# Designing a minibinder against a DNA methyltransferase repair protein

The target, a methylated-DNA--[protein]-cysteine S-methyltransferase from Planctomycetales: MRQLELQQAVDDYFVTGILDWDLDRLDWQGISPFHRQVLLSCAKIPPGDTQTYGKLAATVGSPLAARAVGGAMANNRWPLVIPCHRVVGSNGKLTGYSGEGGVQTKRKLLDMERKLCKST

The starting design, a 93-residue minibinder: SRELRRLLDALERAARGEGGEAADRAEEYLEVLRSELEESGEDDEALRAVYRQAVQLLRLIREARREGSPQAYRDAQAIMDDLRDYVAEKLGQ

The site on the target had two neighbouring parts. One comprised Ser32 and the helical residues Pro33, Phe34, His35 and Gln37. The other ran from Ala58 and Val60, through the Gly61–Ala65 loop, into a helix carrying Ala66, Arg67 and Ala68. The binder faced this surface with its helices 3 and 4.

All structures and binding effects described here were computed, and only experiment could confirm them. Each mutant was made from the best design up to that point, called the working design, and compared with it. Substitutions always refer to the binder.

## Along the target's Gly61–Ala65 loop

In the Gln56→His, Asp85→Glu mutant, predicted recognition of the target was poorer than in the starting design. On helix 3, His56 kept the glutamine's contact with target Gly61 and added a hydrogen bond to target Ser62. On helix 4, Glu85 preserved the salt bridge to target Arg67. These contacts did not explain the decline, which could not be assigned to either substitution. Both were dropped.

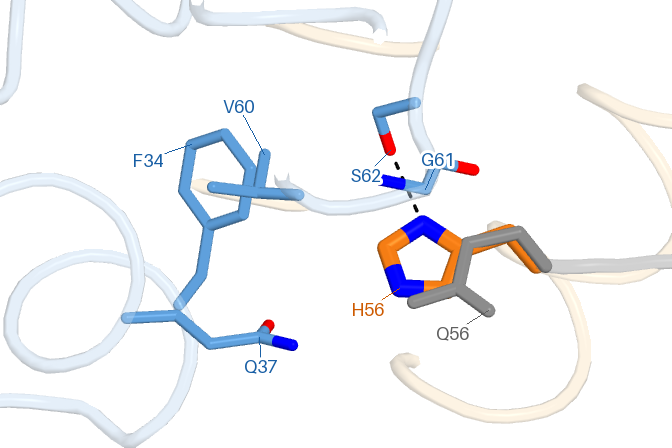
Gln56→His, with the old side chain in gray, the new one in orange, and target Phe34, Gln37, Val60, Gly61 and Ser62 in blue. These views use one predicted model apiece and draw its polar contacts as dashes; the discussion ignores those that don't recur across predictions.

The next mutant paired Gln53→Thr with Tyr86→His, and the computed outcome was an improvement. Like the glutamine, Thr53 lay against target Ser62 and Leu64 and hydrogen-bonded to the Leu64 backbone. His86 took over the tyrosine's contact with Leu64. The gains came elsewhere: binder Val50, Arg52 and Leu60 now reached target Leu64, Pro63 and Phe34, respectively. The smaller side chains may have let helix 3 settle closer, although neither was tested alone. This mutant became the working design.

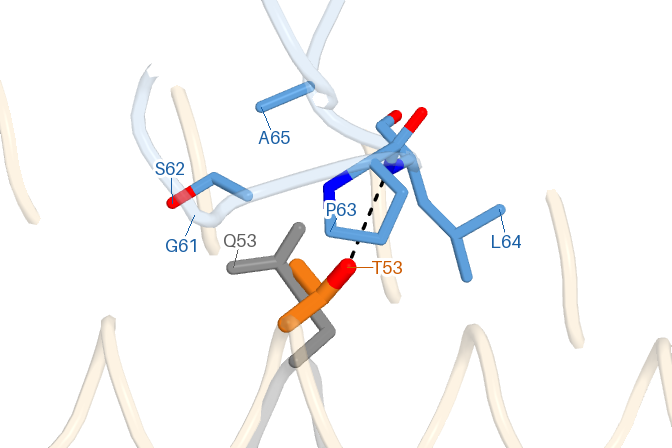
Gln53→Thr beside the target loop from Gly61 to Ala65.

## Opposite the target's Arg67

With Thr53→Gln and Asp82→Leu adopted, the target was predicted to be held far more weakly. No reliable binding arrangement emerged. Asp82, on helix 4, had rested against target Ala65 and Arg67, formed a salt bridge with Arg67, and hydrogen-bonded to the backbone of Arg67 and Ala68. A leucine side chain could supply none of those polar interactions. Because the starting design had accommodated Gln53, Leu82 was the likelier cause.

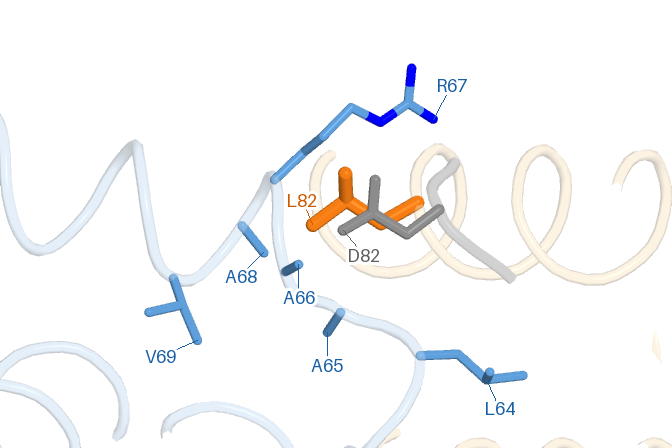
Asp82→Leu, overlaid on the earlier design's pose, with target Leu64 to Val69.

Gln71→Leu together with Asp82→Lys was expected to make binding far weaker. Again the model could not place the binder with any certainty. Gln71, on helix 4, had only grazed target Ser32 and His35, so it seemed to have little to lose. Lys82, however, replaced a negative charge with a positive one beside target Arg67, plausibly turning attraction into repulsion. The working design was retained.

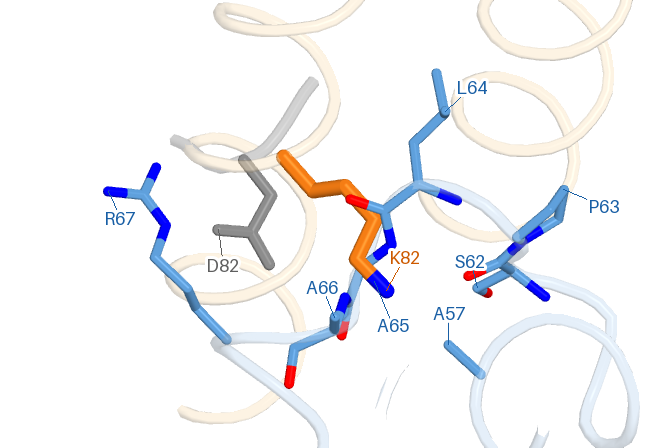
Asp82→Lys, overlaid on the earlier design's pose, with target Ser62 to Arg67.

## Around the target's Phe34 and the adjoining loop

In the mutant carrying Gln56→His alone, the binder's modelled hold on the target was stronger. Glutamine had touched only target Gly61. The histidine ring lay against target Phe34, Gly61 and Ser62, and hydrogen-bonded to Gln37, Ser62 and the Val60 backbone, thus spanning both parts of the site. Its earlier appearance had been alongside Glu85, Gln53 and Tyr86, so its value apparently depended on the rest of the binder. His56 joined the working design.

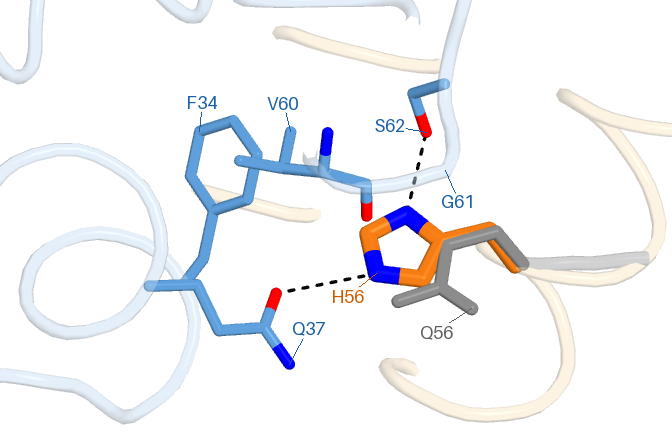
Gln56→His among target Phe34, Gln37, Val60, Gly61 and Ser62.

In the Asp75→Asn mutant, computed recognition of the target was poorer than in the working design. Both side chains, projecting from helix 4, hydrogen-bonded to target Ser32 and His35 and touched Phe34. The contacts alone therefore offered no explanation. Since the two residues are nearly identical in shape, a reasonable inference was that the charged carboxylate made better hydrogen bonds than the neutral amide. Asp75 stayed.

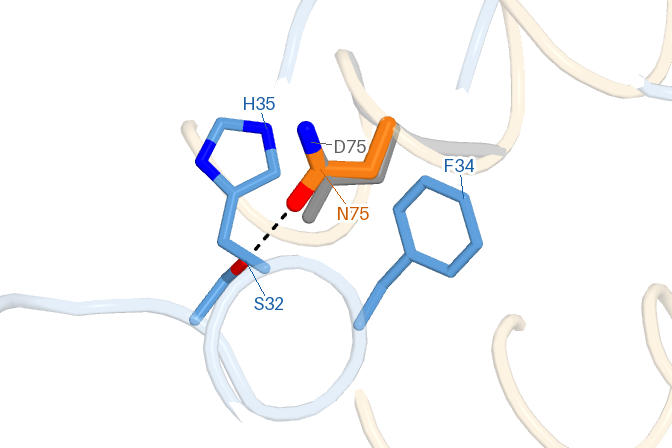
Asp75→Asn next to target Ser32, Phe34 and His35.

Glu63→Lys and Asp82→Tyr were then introduced together, and the prediction was a steep decline. The mutant had no dependable docked position. Binder Glu63, on helix 3, had merely brushed target Pro33. Tyr82 put a bulky, uncharged ring where a small carboxylate had met the target backbone and Arg67, which was probably the greater disruption. Neither substitution was kept.

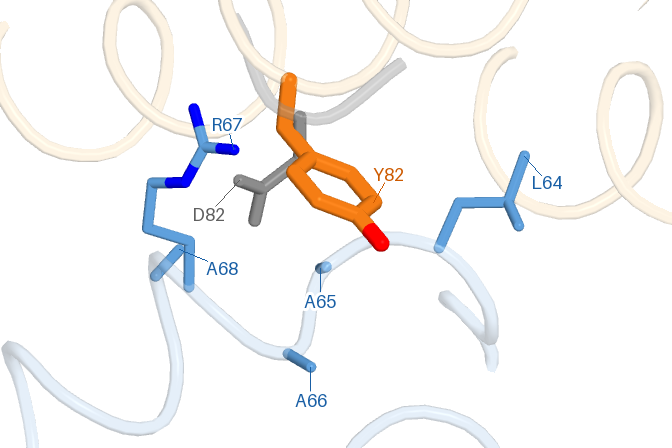
Asp82→Tyr facing target Leu64 to Ala68.

With Thr53→Glu, the target was expected to be held far more weakly. Glu53 still touched target Ser62 and Leu64 and kept the hydrogen bond to the Leu64 backbone, but its neighbours suffered. Binder Ala49 lost target Pro63 and Leu64, and binder Val50 lost Leu64, while Gln71 gained contact with target His35. A longer, charged side chain beside this largely nonpolar patch may have displaced that end of helix 3. Thr53 was retained.

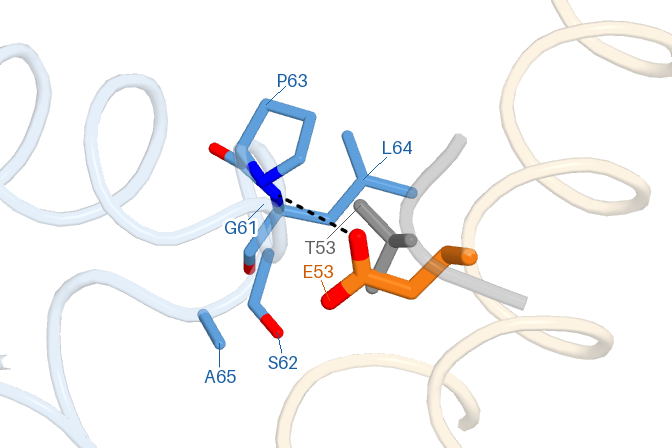
Thr53→Glu beside target Gly61 to Ala65.

## From the target's Pro63 to Ala68

There was reason from the model to expect that Ile79→Val with Asp82→Ala made binding far weaker. Val79, on helix 4, preserved the isoleucine's contacts with target Phe34 and Ala65. Ala82 still touched Ala65 but gave up the salt bridge and the backbone hydrogen bonds. Binder Ala78 also lost target Ala68, while binder Glu63 gained target Pro33. Alanine was too small to crowd anything, so the missing polar interactions were the likeliest explanation, though Val79 may have contributed. The mutant was discarded.

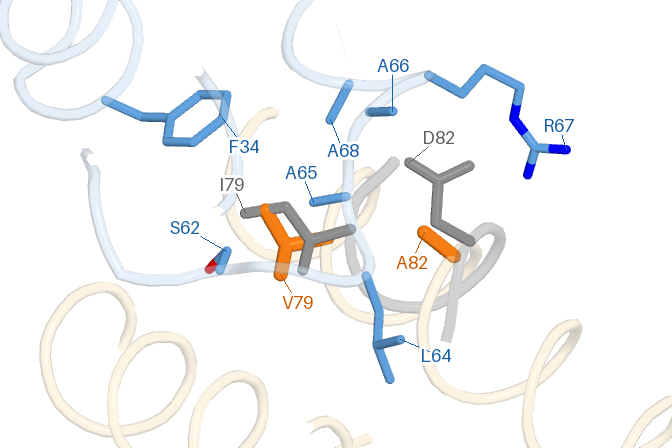
Asp82→Ala and Ile79→Val, with target Phe34, Ser62 and Leu64 to Ala68.

In the Arg52→Ala, Asp82→Glu mutant, the predicted hold on the target was essentially unchanged. Ala52, on helix 3, touched target Pro63 as the arginine had. Glu82 lay along target Leu64 to Arg67 and hydrogen-bonded to the backbone of Ala66, Arg67 and Ala68. The salt bridge from position 82 disappeared, as did the contact between binder Ala78 and target Ala68.

This suggested that backbone bonding mattered more than that salt bridge. The first turn of a helix exposes backbone NH groups, which a carboxylate is well suited to cap. With no net gain, the working design stood.

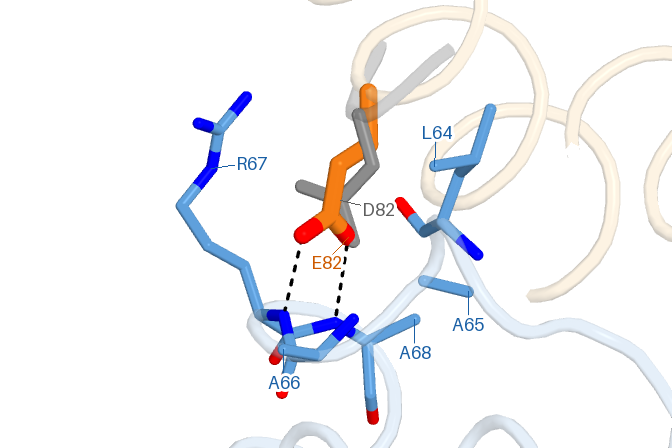
Asp82→Glu facing target Leu64 to Ala68.

In the Thr53→Ile, Asp85→Met mutant, recognition of the target was computed to be far poorer. No convincing complex was obtained. Isoleucine is branched like threonine but lacks the hydroxyl that could bond to the backbone of target Leu64, and methionine could not replace Asp85's salt bridge to target Arg67. Either loss, or both, could have been responsible, and both substitutions were dropped.

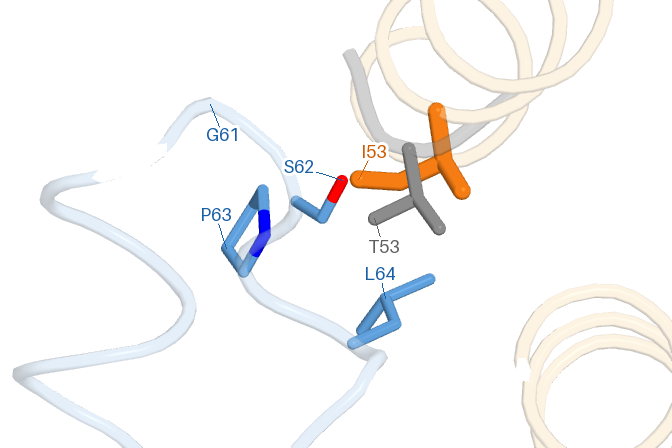
Thr53→Ile beside target Gly61 to Leu64.

Arg52→His and Glu63→Asp were made next, with no appreciable change in predicted binding. His52 maintained the contact with target Pro63, which evidently did not require arginine. The shorter Asp63 lost the glutamate's glancing contact with target Pro33. Both positions appeared peripheral, and the working design remained as it was.

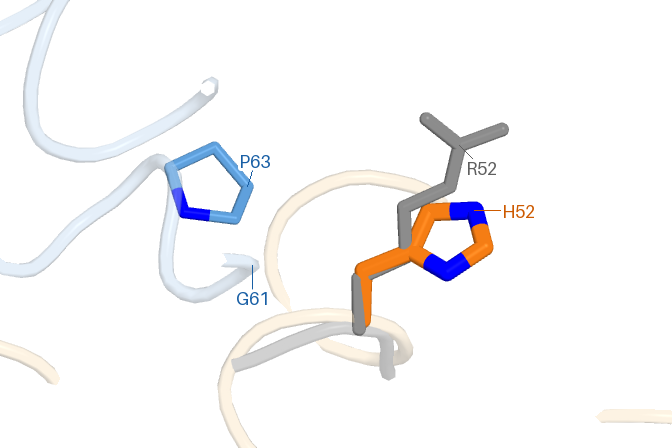
Arg52→His near target Gly61 and Pro63.

With Asp75→Tyr and Asp82→Tyr, the target was modelled as being held far more weakly. The binder could not be positioned reliably. Aromatic rings had replaced the carboxylate that bonded to target Ser32 and His35 and the one that engaged target Arg67 and Ala68. Tyr82 had already accompanied a similar result, so this mutant said little about Tyr75 itself. Both aspartates were retained.

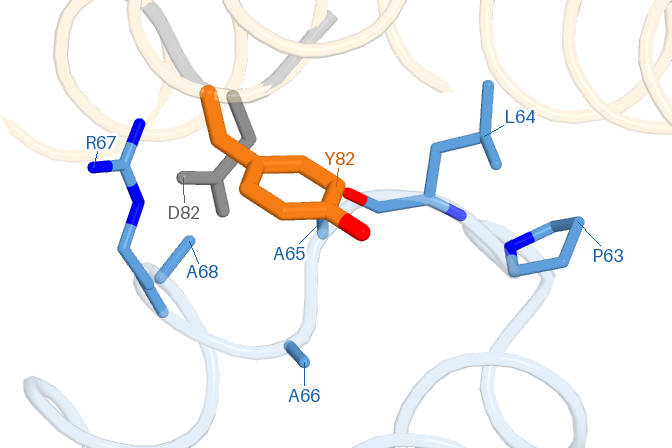
Asp82→Tyr, overlaid on the earlier design's pose, with target Pro63 to Ala68.

## Across the site, from the target's Pro33 to Arg67

His56→Phe combined with Ala72→Met was expected to make binding stronger. Phe56 gave up the histidine's hydrogen bonds but lay against target Phe34, Gln37, Gly61 and Ser62. On helix 4, Ala72 had made no lasting contact, whereas Met72 reached target Pro33. Binder Thr53 lost its contact with target Ser62, and binder Leu60 lost target Phe34. Added nonpolar contact around Pro33 and Phe34 plausibly outweighed the losses. Both substitutions entered the working design.

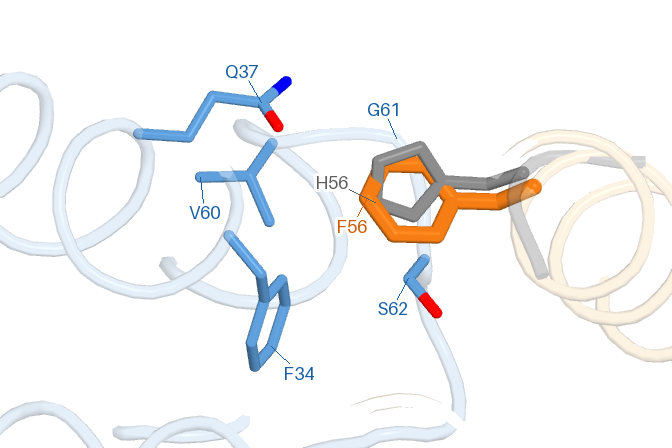
His56→Phe among target Phe34, Gln37, Val60, Gly61 and Ser62.

In the Arg52→Met, Phe56→His mutant, the binder's computed hold was about the same. Met52 still touched target Pro63. His56 recovered its hydrogen bonds to target Gln37, Ser62 and the Val60 backbone, and the lost contacts of binder Thr53 and Leu60 returned. The two rings thus seemed comparable at position 56. That hinted that Met72 had supplied the preceding gain, although the simultaneous change at position 52 left this unproven. The working design kept Arg52 and Phe56.

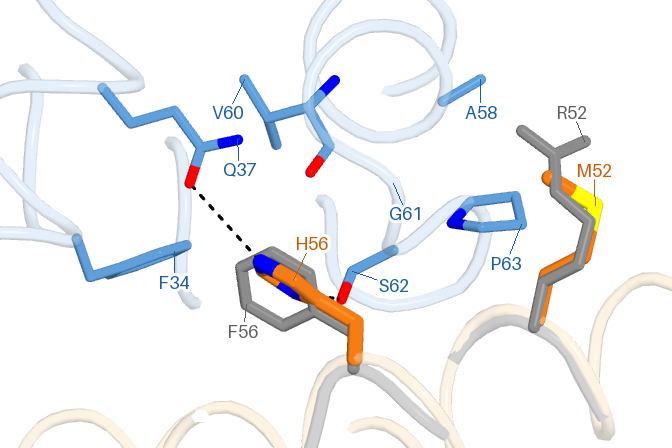
Phe56→His and Arg52→Met, with target Phe34, Gln37, Ala58 and Val60 to Pro63.

In the Glu36→Gln, Arg52→Ala mutant, predicted recognition roughly equalled that of the working design. Binder position 36, on helix 2, made no persistent contact with the target as either residue. Ala52 continued to touch target Pro63, although binder Ala49 no longer did. The arginine's length and charge again appeared dispensable, but the mutant offered no advantage and was not carried forward.

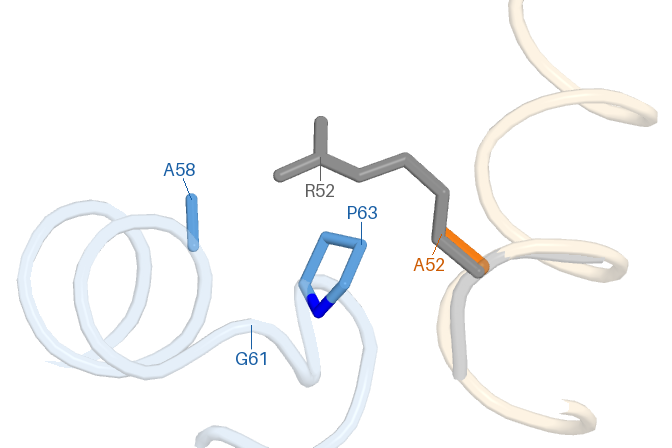
Arg52→Ala near target Ala58, Gly61 and Pro63.

Asp82→Ile was made on its own, and the computed outcome was a severe decline. No trustworthy pose was found. A branched hydrocarbon could neither hydrogen-bond to the backbone of target Arg67 and Ala68 nor pair with the arginine's charge. Here the effect could be assigned to position 82 alone, supporting the reading of the earlier double mutants. Asp82 stayed.

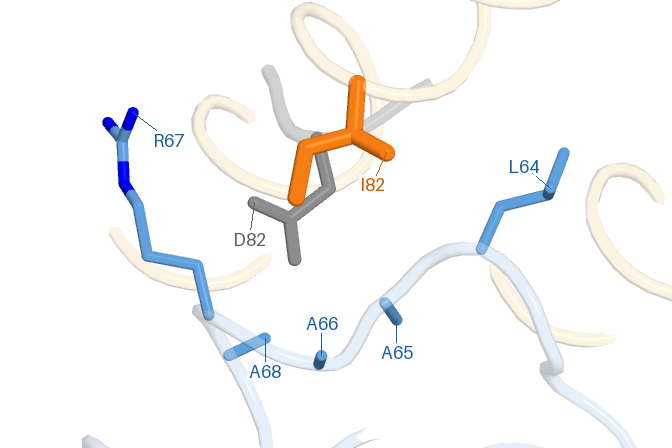
Asp82→Ile facing target Leu64 to Ala68.

## The interface as a whole

The best design carried Gln53→Thr, Gln56→Phe, Ala72→Met and Tyr86→His. It was predicted to bind far better than the starting design, with a confidently modelled interface.

Its sequence: SRELRRLLDALERAARGEGGEAADRAEEYLEVLRSELEESGEDDEALRAVYRTAVFLLRLIREARREGSPQMYRDAQAIMDDLRDHVAEKLGQ

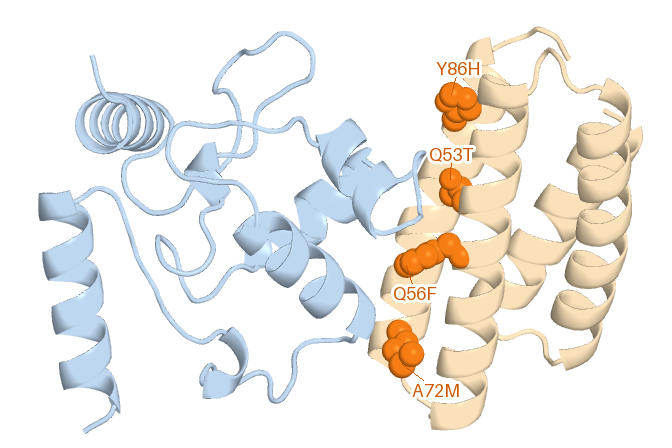
The whole final complex, with the target in pale blue, the binder in pale orange, and side chains that differ from the start as orange spheres.

The predictions favored, most consistently, a carboxylate at binder position 82, bonded to the target backbone at Arg67 and Ala68. Aspartate served, and glutamate appeared to be tolerated. Every mutant with a nonpolar, aromatic or positive residue there fared far worse. Aspartate was also preferred to asparagine at position 75, facing target Ser32 and His35. Asp85 supplied a further salt bridge to target Arg67, though it was never varied alone.

On helix 3, the predictions favored a small, neutral hydrogen-bonding residue at position 53, with threonine meeting the backbone of target Leu64. Glutamate was one to avoid, and isoleucine was suspect. Position 56 suited a ring, phenylalanine or histidine, between target Phe34 and the Gly61–Ser62 stretch, whereas position 52 accepted varied side chains.

Around these polar anchors, the favored design covered the target's nonpolar surface: Ala49, Val50 and His86 against Leu64, Ile79 against Phe34 and Ala65, Ala78 against Ala68, and Met72 against Pro33. Added hydrophobic bulk looked useful at that rim, provided it did not replace the side chains that hydrogen-bonded to the backbone of target Leu64, Arg67 and Ala68.